Designing a minibinder against an IS110 family transposase

This site on an IS110 family transposase from Gammaproteobacteria asks a binder to cover a long, largely hydrophobic helical surface while accommodating the polar and charged side chains in and around it.

The target sequence is: MKAFVRNQKNGANDALAICETACRPGIHFVPVKTSKQQDIKALRNTRQLMVEQRTALVNQLRSLLAEYGLIIPVGIQSIQQHLSEFIEDASNELTFTLRRLLCSLRAFIRVVCQIEALLA

The 68-residue starting binder is: DDKKDAKQRIKILQKLIQRAIIKLAEEIEEIIEESNGEDRVIEKFYKRFKRRGKKDDGQYARVIKKFK

Here is the predicted structure of the unmutated complex.
């Protein structure tokens, strides 16, 4: 039951492909409420952990970039675009080393956002 | 079997989060090791990143601590 199998991988899509396989709706039985509730609680806890980590990381990232005069608007929805713009802009004051850090953070935030969306 | 699939999905997602955290930590450590002029800024960032992992629930906090 896979919609499509991708022959090539990029880092962001590996987590999504696995989650698509696992997202099939199951038969819900009322008599197994306690087991189902434990699964829902575990999913919610996992999602909450991810949201907390992502928020904290983004706040750290804003503080770092503000030292270089680079402002990311409030909200998560444009973080990927703004990071890409800052990384690629040769005219700002970011060093090569900081650009590497931003690339790693951008990739991490992308993966976490994709996982969080699948948990919702 | 449907309940098994849900538990398996949770475990897979938890492992993906764990791998992502470890990969980021490894990449930051590599950057710190290779950089001379920027290691103070990045080390400060990384120190705070590691402290946040300590506040996670037990399974994620232990993973982050062990990686350190």
């Amino acid at each position: 039951m896979k919609a499509f199998v991708r022959n090539q991988k990029n880092g962001a899509n590996d987590a999504l492909a696995i989650c698509e396989t696992a997202c099939r709706p199951g038969i819900h039985f009322v008599p197994v409420k306690t087991s189902k509730q434990q699964d829902i609680k575990a999913l919610r806890n996992t999602r909450q952990l991810m949201v907390e980590q992502r928020t904290a990381l983004v706040n750290q990232l804003r503080s770092l970039l503000a030292e270089y005069g680079l402002i990311i608007p409030v909200g998560i929805q444009s973080i990927q675009q703004h990071l890409s713009e800052f990384i690629e802009d040769a005219s700002n004051e970011l060093t090569f080393t900081l650009r590497r850090l931003l690339c790693s953070l951008r990739a991490f935030i992308r993966v976490v956002c994709q996982i969080e969306a699948l948990l919702a | 079997d449907d309940k098994k699939d849900a538990k398996q999905r949770i475990k897979i997602l938890q492992k993906l989060i764990q791998r992502a955290i470890i990969k980021l930590a490894e990449e930051i450590e590599e950057i710190i090791e290779e950089s001379n002029g920027e290691d103070r800024v990045i080390e400060k960032f990384y120190k705070r990143f590691k402290r946040r992992g300590k506040k996670d629930d037990g399974q994620y906090a232990r993973v982050i601590k062990k990686f350190k």

The binder's first helix runs from target D39 past I115 and F108 to R100, while its second lies against target Q60, L64 and their neighbours. All structures and binding effects here are computed, and would need confirming by experiment. Each variant is made from the best design so far, called the parent.

1. E27R, E34Y, E38K and R48K come together. Binder E27 hydrogen-bonds to target S104, E34 forms a salt bridge with R100, R48 rests on Q60, and E38, in the loop, has no regular partner. Set against the parent, the variant has far inferior predicted binding. It cannot be placed reliably on the target; losing acids near R100 may contribute, but the edits cannot be separated.

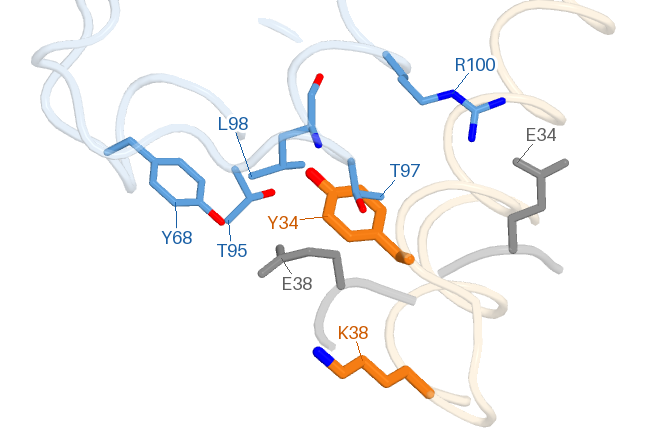
Binder E34Y and E38K on the parent's pose near target T97 and R100, with old side chains gray, new ones orange and target residues blue. The close-ups each come from a single predicted structure, whose polar contacts are dashed; the description keeps to bonds found in a majority of the models.

2. A6L enlarges a first-helix alanine that grazes target D39. After this edit, the binder is predicted to hold on much more loosely than the parent, and no dependable pose emerges. A greasy side chain probably makes a poor neighbour for that carboxylate.

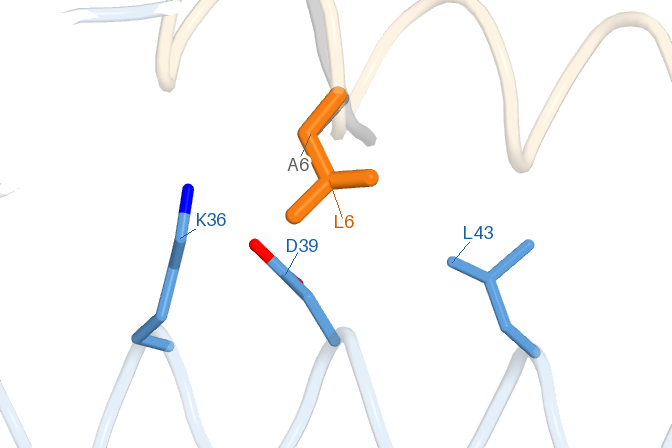
Binder A6L on the parent's pose, beside target K36, D39 and L43.

3. L16A, A20M, E27I and D57K are combined. Binder L16 lies on target I115, A20 meets F108, E27 bonds to S104, and D57 has no lasting contact. Bearing these substitutions, the binder is expected to bind far less strongly. Its placement is uncertain, leaving lost packing, crowding at F108 and a missing hydrogen bond all plausible.

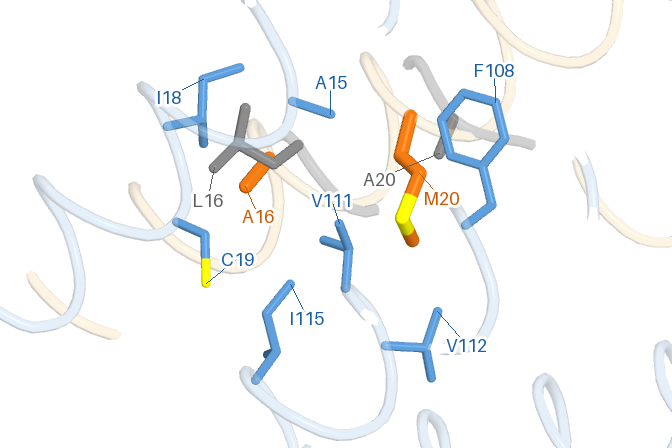
Binder A20M and L16A near target F108, V111, V112 and I115.

4. L24I and R48P alter both helices: binder L24 sits among target S104, L105 and F108, and R48 against Q60. Modelled binding proves far inferior to the parent's, with no clear docking. Proline could disrupt the second helix, and isoleucine's branch near the backbone could fit poorly.

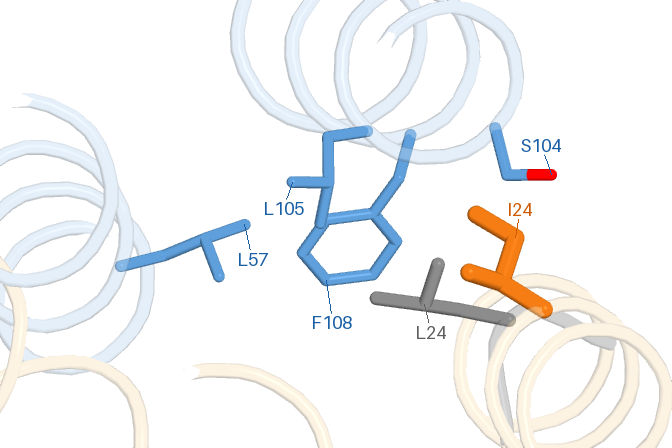
Binder L24I on the parent's pose, among target S104, L105 and F108.

5. L24Y alone replaces that same leucine against target S104, L105 and F108. The binder's computed hold becomes much looser than the parent's. No trustworthy pose shows why, but a rigid ring with a hydroxyl probably does not fit where leucine does.

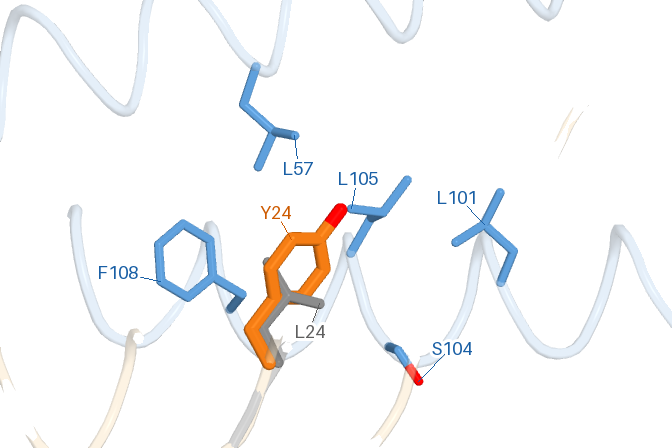
Binder L24Y on the parent's pose, near target L101, L105 and F108.

6. I17V and I28L change first-helix isoleucines, the former touching target M50 and I115, the latter L101. With these substitutions, the binder is predicted to bind far less strongly, and its position is unresolved. Both edits stay hydrophobic, which suggests that reach or shape matters at one or both sites.

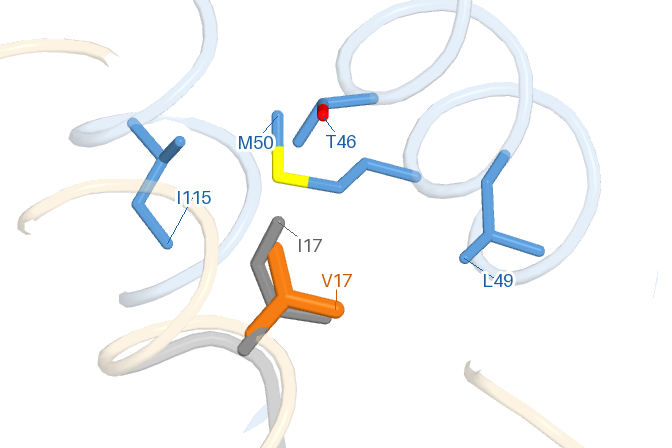
Binder I17V near target T46, L49, M50 and I115.

7. V41I adds a carbon to a second-helix valine that only brushes target L64, Y68 and L98. Compared with the parent, its predicted binding is far inferior. No reliable complex results, so extra hydrocarbon here does not appear to buy useful packing.

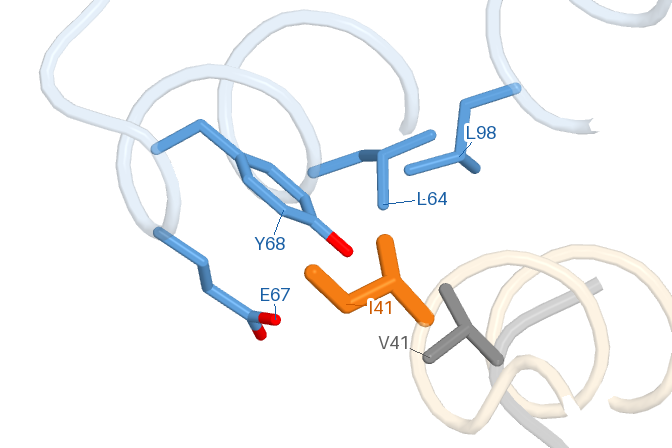
Binder V41I on the parent's pose, beside target L64, E67, Y68 and L98.

8. L16W and I42F put aromatic rings where binder L16 meets target I115 and I42 meets T97, L98 and L101. Afterwards the binder is modelled as holding on much more loosely, without a settled pose. Either ring may be too bulky to let the helices seat.

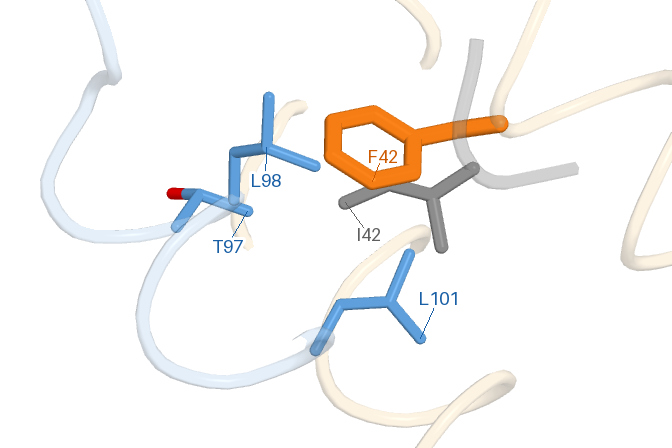
Binder I42F beside target T97, L98 and L101.

9. E30S shortens a first-helix glutamate at the fringe of target R100. Carrying serine, the binder is expected to bind less strongly. S30 still skims R100, but the binder shifts, gaining a salt bridge from its K44 to target E67 while losing some packing on D39 and L101. Weaker attraction to R100 may be the cost.

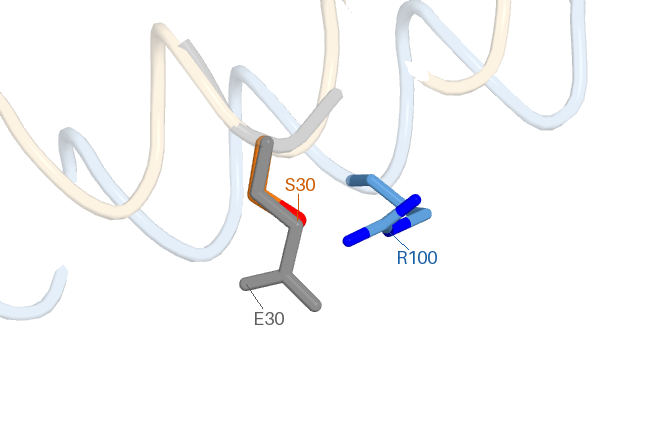
Binder E30S near target R100, with the parent laid onto the new pose.

10. V41L offers a differently branched side chain where binder valine lightly touches target L64, Y68 and L98. Its computed binding is far inferior to that of the parent, still the starting design. As with isoleucine, the pose is uncertain, suggesting that rearranging the added hydrocarbon does not help.

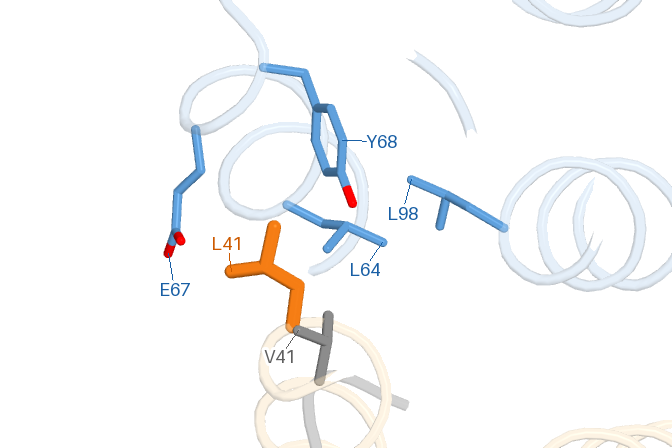
Binder V41L near target L64, E67, Y68 and L98.

11. K3H and V41D change two marginal contacts: binder K3 with target V32 and D39, and V41 with L64, Y68 and L98. After these edits, the binder is predicted to hold on more tightly, and it becomes the parent. In a shifted pose, H3 lies against D39 and hydrogen-bonds to it, while D41 touches L64 and hydrogen-bonds to Y68. These bonds may outweigh D41's closeness to the like charge of target E67, though neither edit can be credited alone.

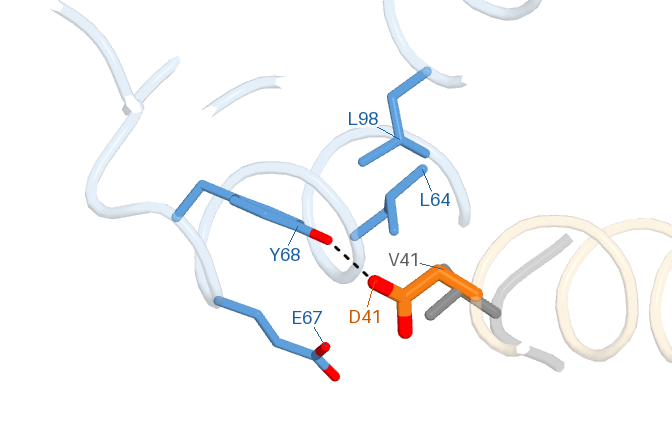
Binder V41D near target L64, E67, Y68 and L98.

12. I10M and F45Y come together. Binder I10 contacts target L43, while F45 nestles among L57, Q60, L101 and L105, its backbone hydrogen-bonded to Q60. So substituted, the binder is predicted to bind far less strongly and cannot be docked with confidence. Burying a hydroxyl among leucines is a likely penalty, although methionine may share the blame.

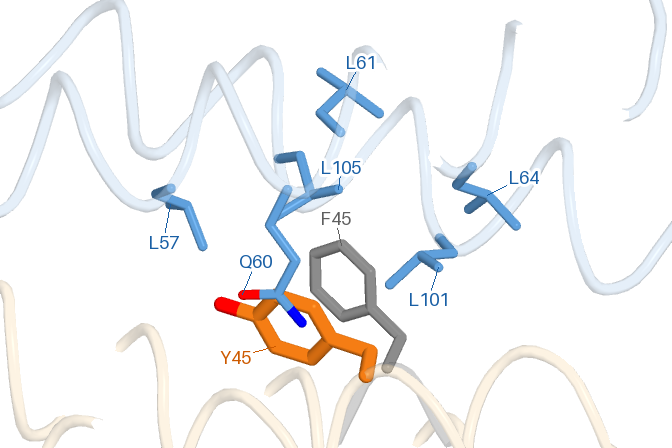
Binder F45Y on the parent's pose, among target L57, Q60, L61, L64, L101 and L105.

13. A6R replaces the binder alanine that now rests against target D39. Set against the parent, the variant shows superior modelled binding and is carried forward. R6 lies along target K36 and D39 and forms a salt bridge with D39; the pose also adjusts, letting binder Q14 hydrogen-bond to target T46. Given leucine's result in the earlier background, complementary charge seems to matter more here than added size.

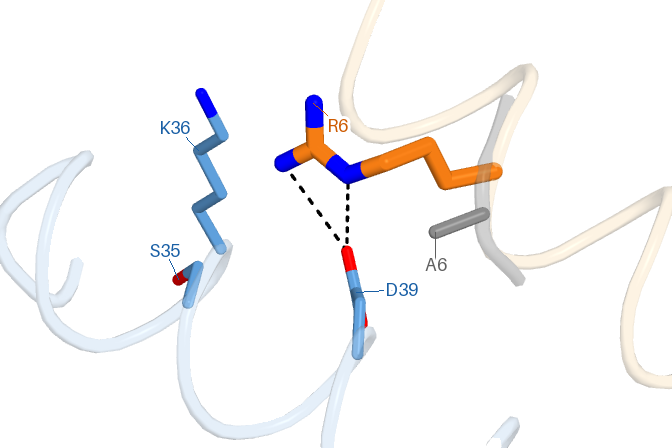
Binder A6R near target S35, K36 and D39, with the parent laid onto the new pose.

14. K7T, K15E, D41M and Q59A are combined. Binder K7 grazes target D39, K15 has no consistent partner, and D41 touches L64 and bonds to Y68. Binder Q59 lies on target Q53, A56 and L57, hydrogen-bonding to Q60 and the A56 backbone. After these edits, the predicted hold is much looser than the parent's. T7 bonds to D39 and M41 contacts L64, E67 and Y68, but neither E15 nor A59 engages the target. The hydrogen bonds lost at positions 41 and 59 plausibly outweigh the gains.

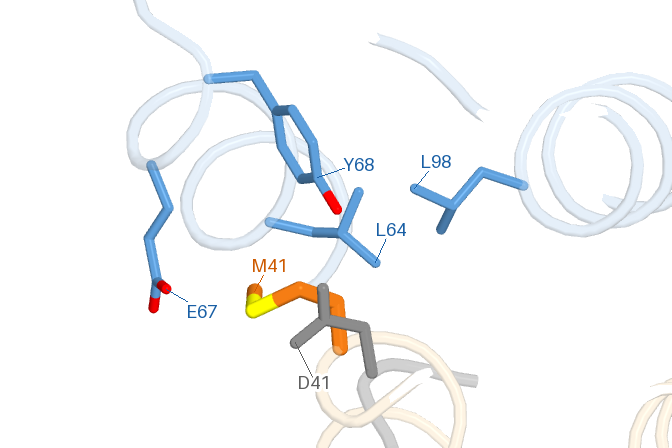
Binder D41M near target L64, E67, Y68 and L98.

15. K4I replaces a first-helix lysine with no persistent target contact. Bearing isoleucine, the binder is expected to bind less strongly. I4 finds no partner either, while binder D41 and I42 lose packing on target Y68 and L101, respectively. Contacts at the edited site do not explain the result.

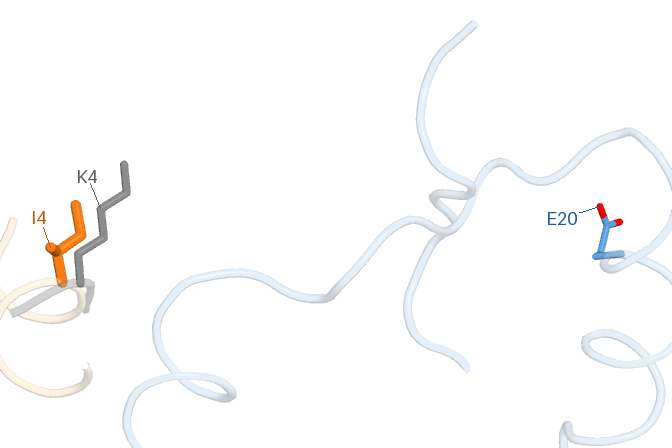
Binder K4I, shown with target E20.

16. I17M, S35D, D56Y and Q59K span both helices. Binder I17 touches target M50 and I115, S35 skims T97, D56 has no stable contact in this parent, and Q59 bonds to A56 and Q60. The variant's computed binding is superior, making it the new parent. In a shifted pose, M17 reaches target M50, Q53 and V112, and D35 hydrogen-bonds to T97. Y56 covers L49, E52 and Q53 and bonds to E52, while binder K59 and Y60 also meet L49. Broader coverage of this helix may repay the loss of Q59's bonds, but no edit is isolated.

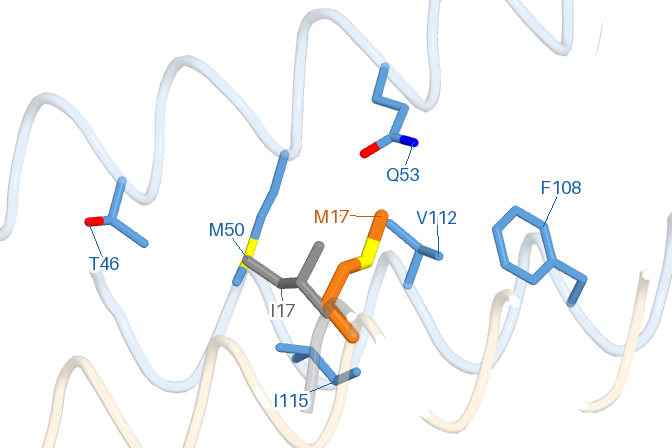
Binder I17M among target M50, Q53, V112 and I115.

17. R48W replaces the second-helix arginine lying against target Q60. After this edit, the binder is predicted to hold on more loosely than the parent. W48 contacts A56, L57 and Q60 and hydrogen-bonds to Q60, but the binder moves, breaking the bonds from its R9 to the target's L118 backbone and from its D35 to T97. Accommodating the ring seems to cost contacts at both ends of the first helix.

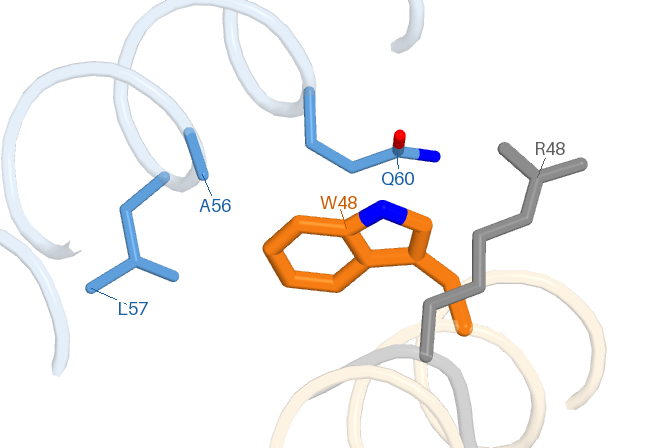
Binder R48W beside target A56, L57 and Q60.

The best design is variant 16, which carries K3H, A6R, I17M, S35D, V41D, D56Y and Q59K and is predicted to bind far better than the start. Its sequence is: DDHKDRKQRIKILQKLMQRAIIKLAEEIEEIIEEDNGEDRDIEKFYKRFKRRGKKYDGKYARVIKKFK

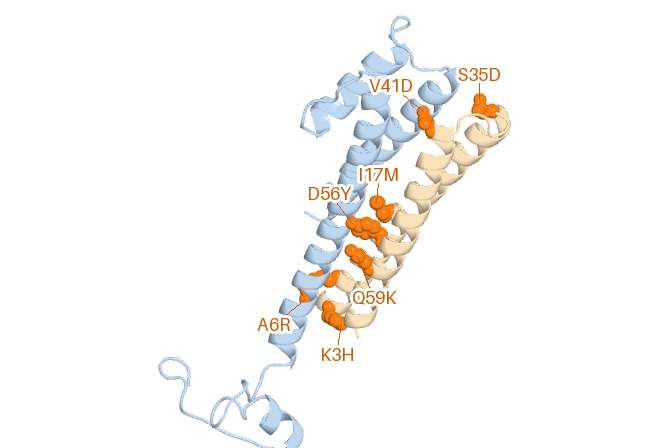
The final complex, with the target pale blue, the binder pale orange and side chains that differ from the start as orange spheres.

For this target, the predictions favor a closely fitted hydrophobic core. Binder L24 lies against target L105 and F108, F45 sits in a leucine-lined pocket, and I10, L16, A20, I28 and I42 extend the packing. Around that core they favor matched polar groups, most clearly arginine at binder position 6 facing target D39. Histidine at 3, aspartates at 35 and 41, methionine at 17, tyrosine at 56 and lysine at 59 add hydrogen bonds or packing, though each is supported only in combination.

The predictions argue against tyrosine at binder position 24, larger hydrophobic side chains at 6 and 41, and trading away the peripheral charges through K4I or E30S. Combined edits also cast doubt on proline in the second helix and a hydroxyl on F45. Extra bulk deserves caution even when it adds local contacts, as tryptophan does at 48, because the whole length of the binder has to stay seated.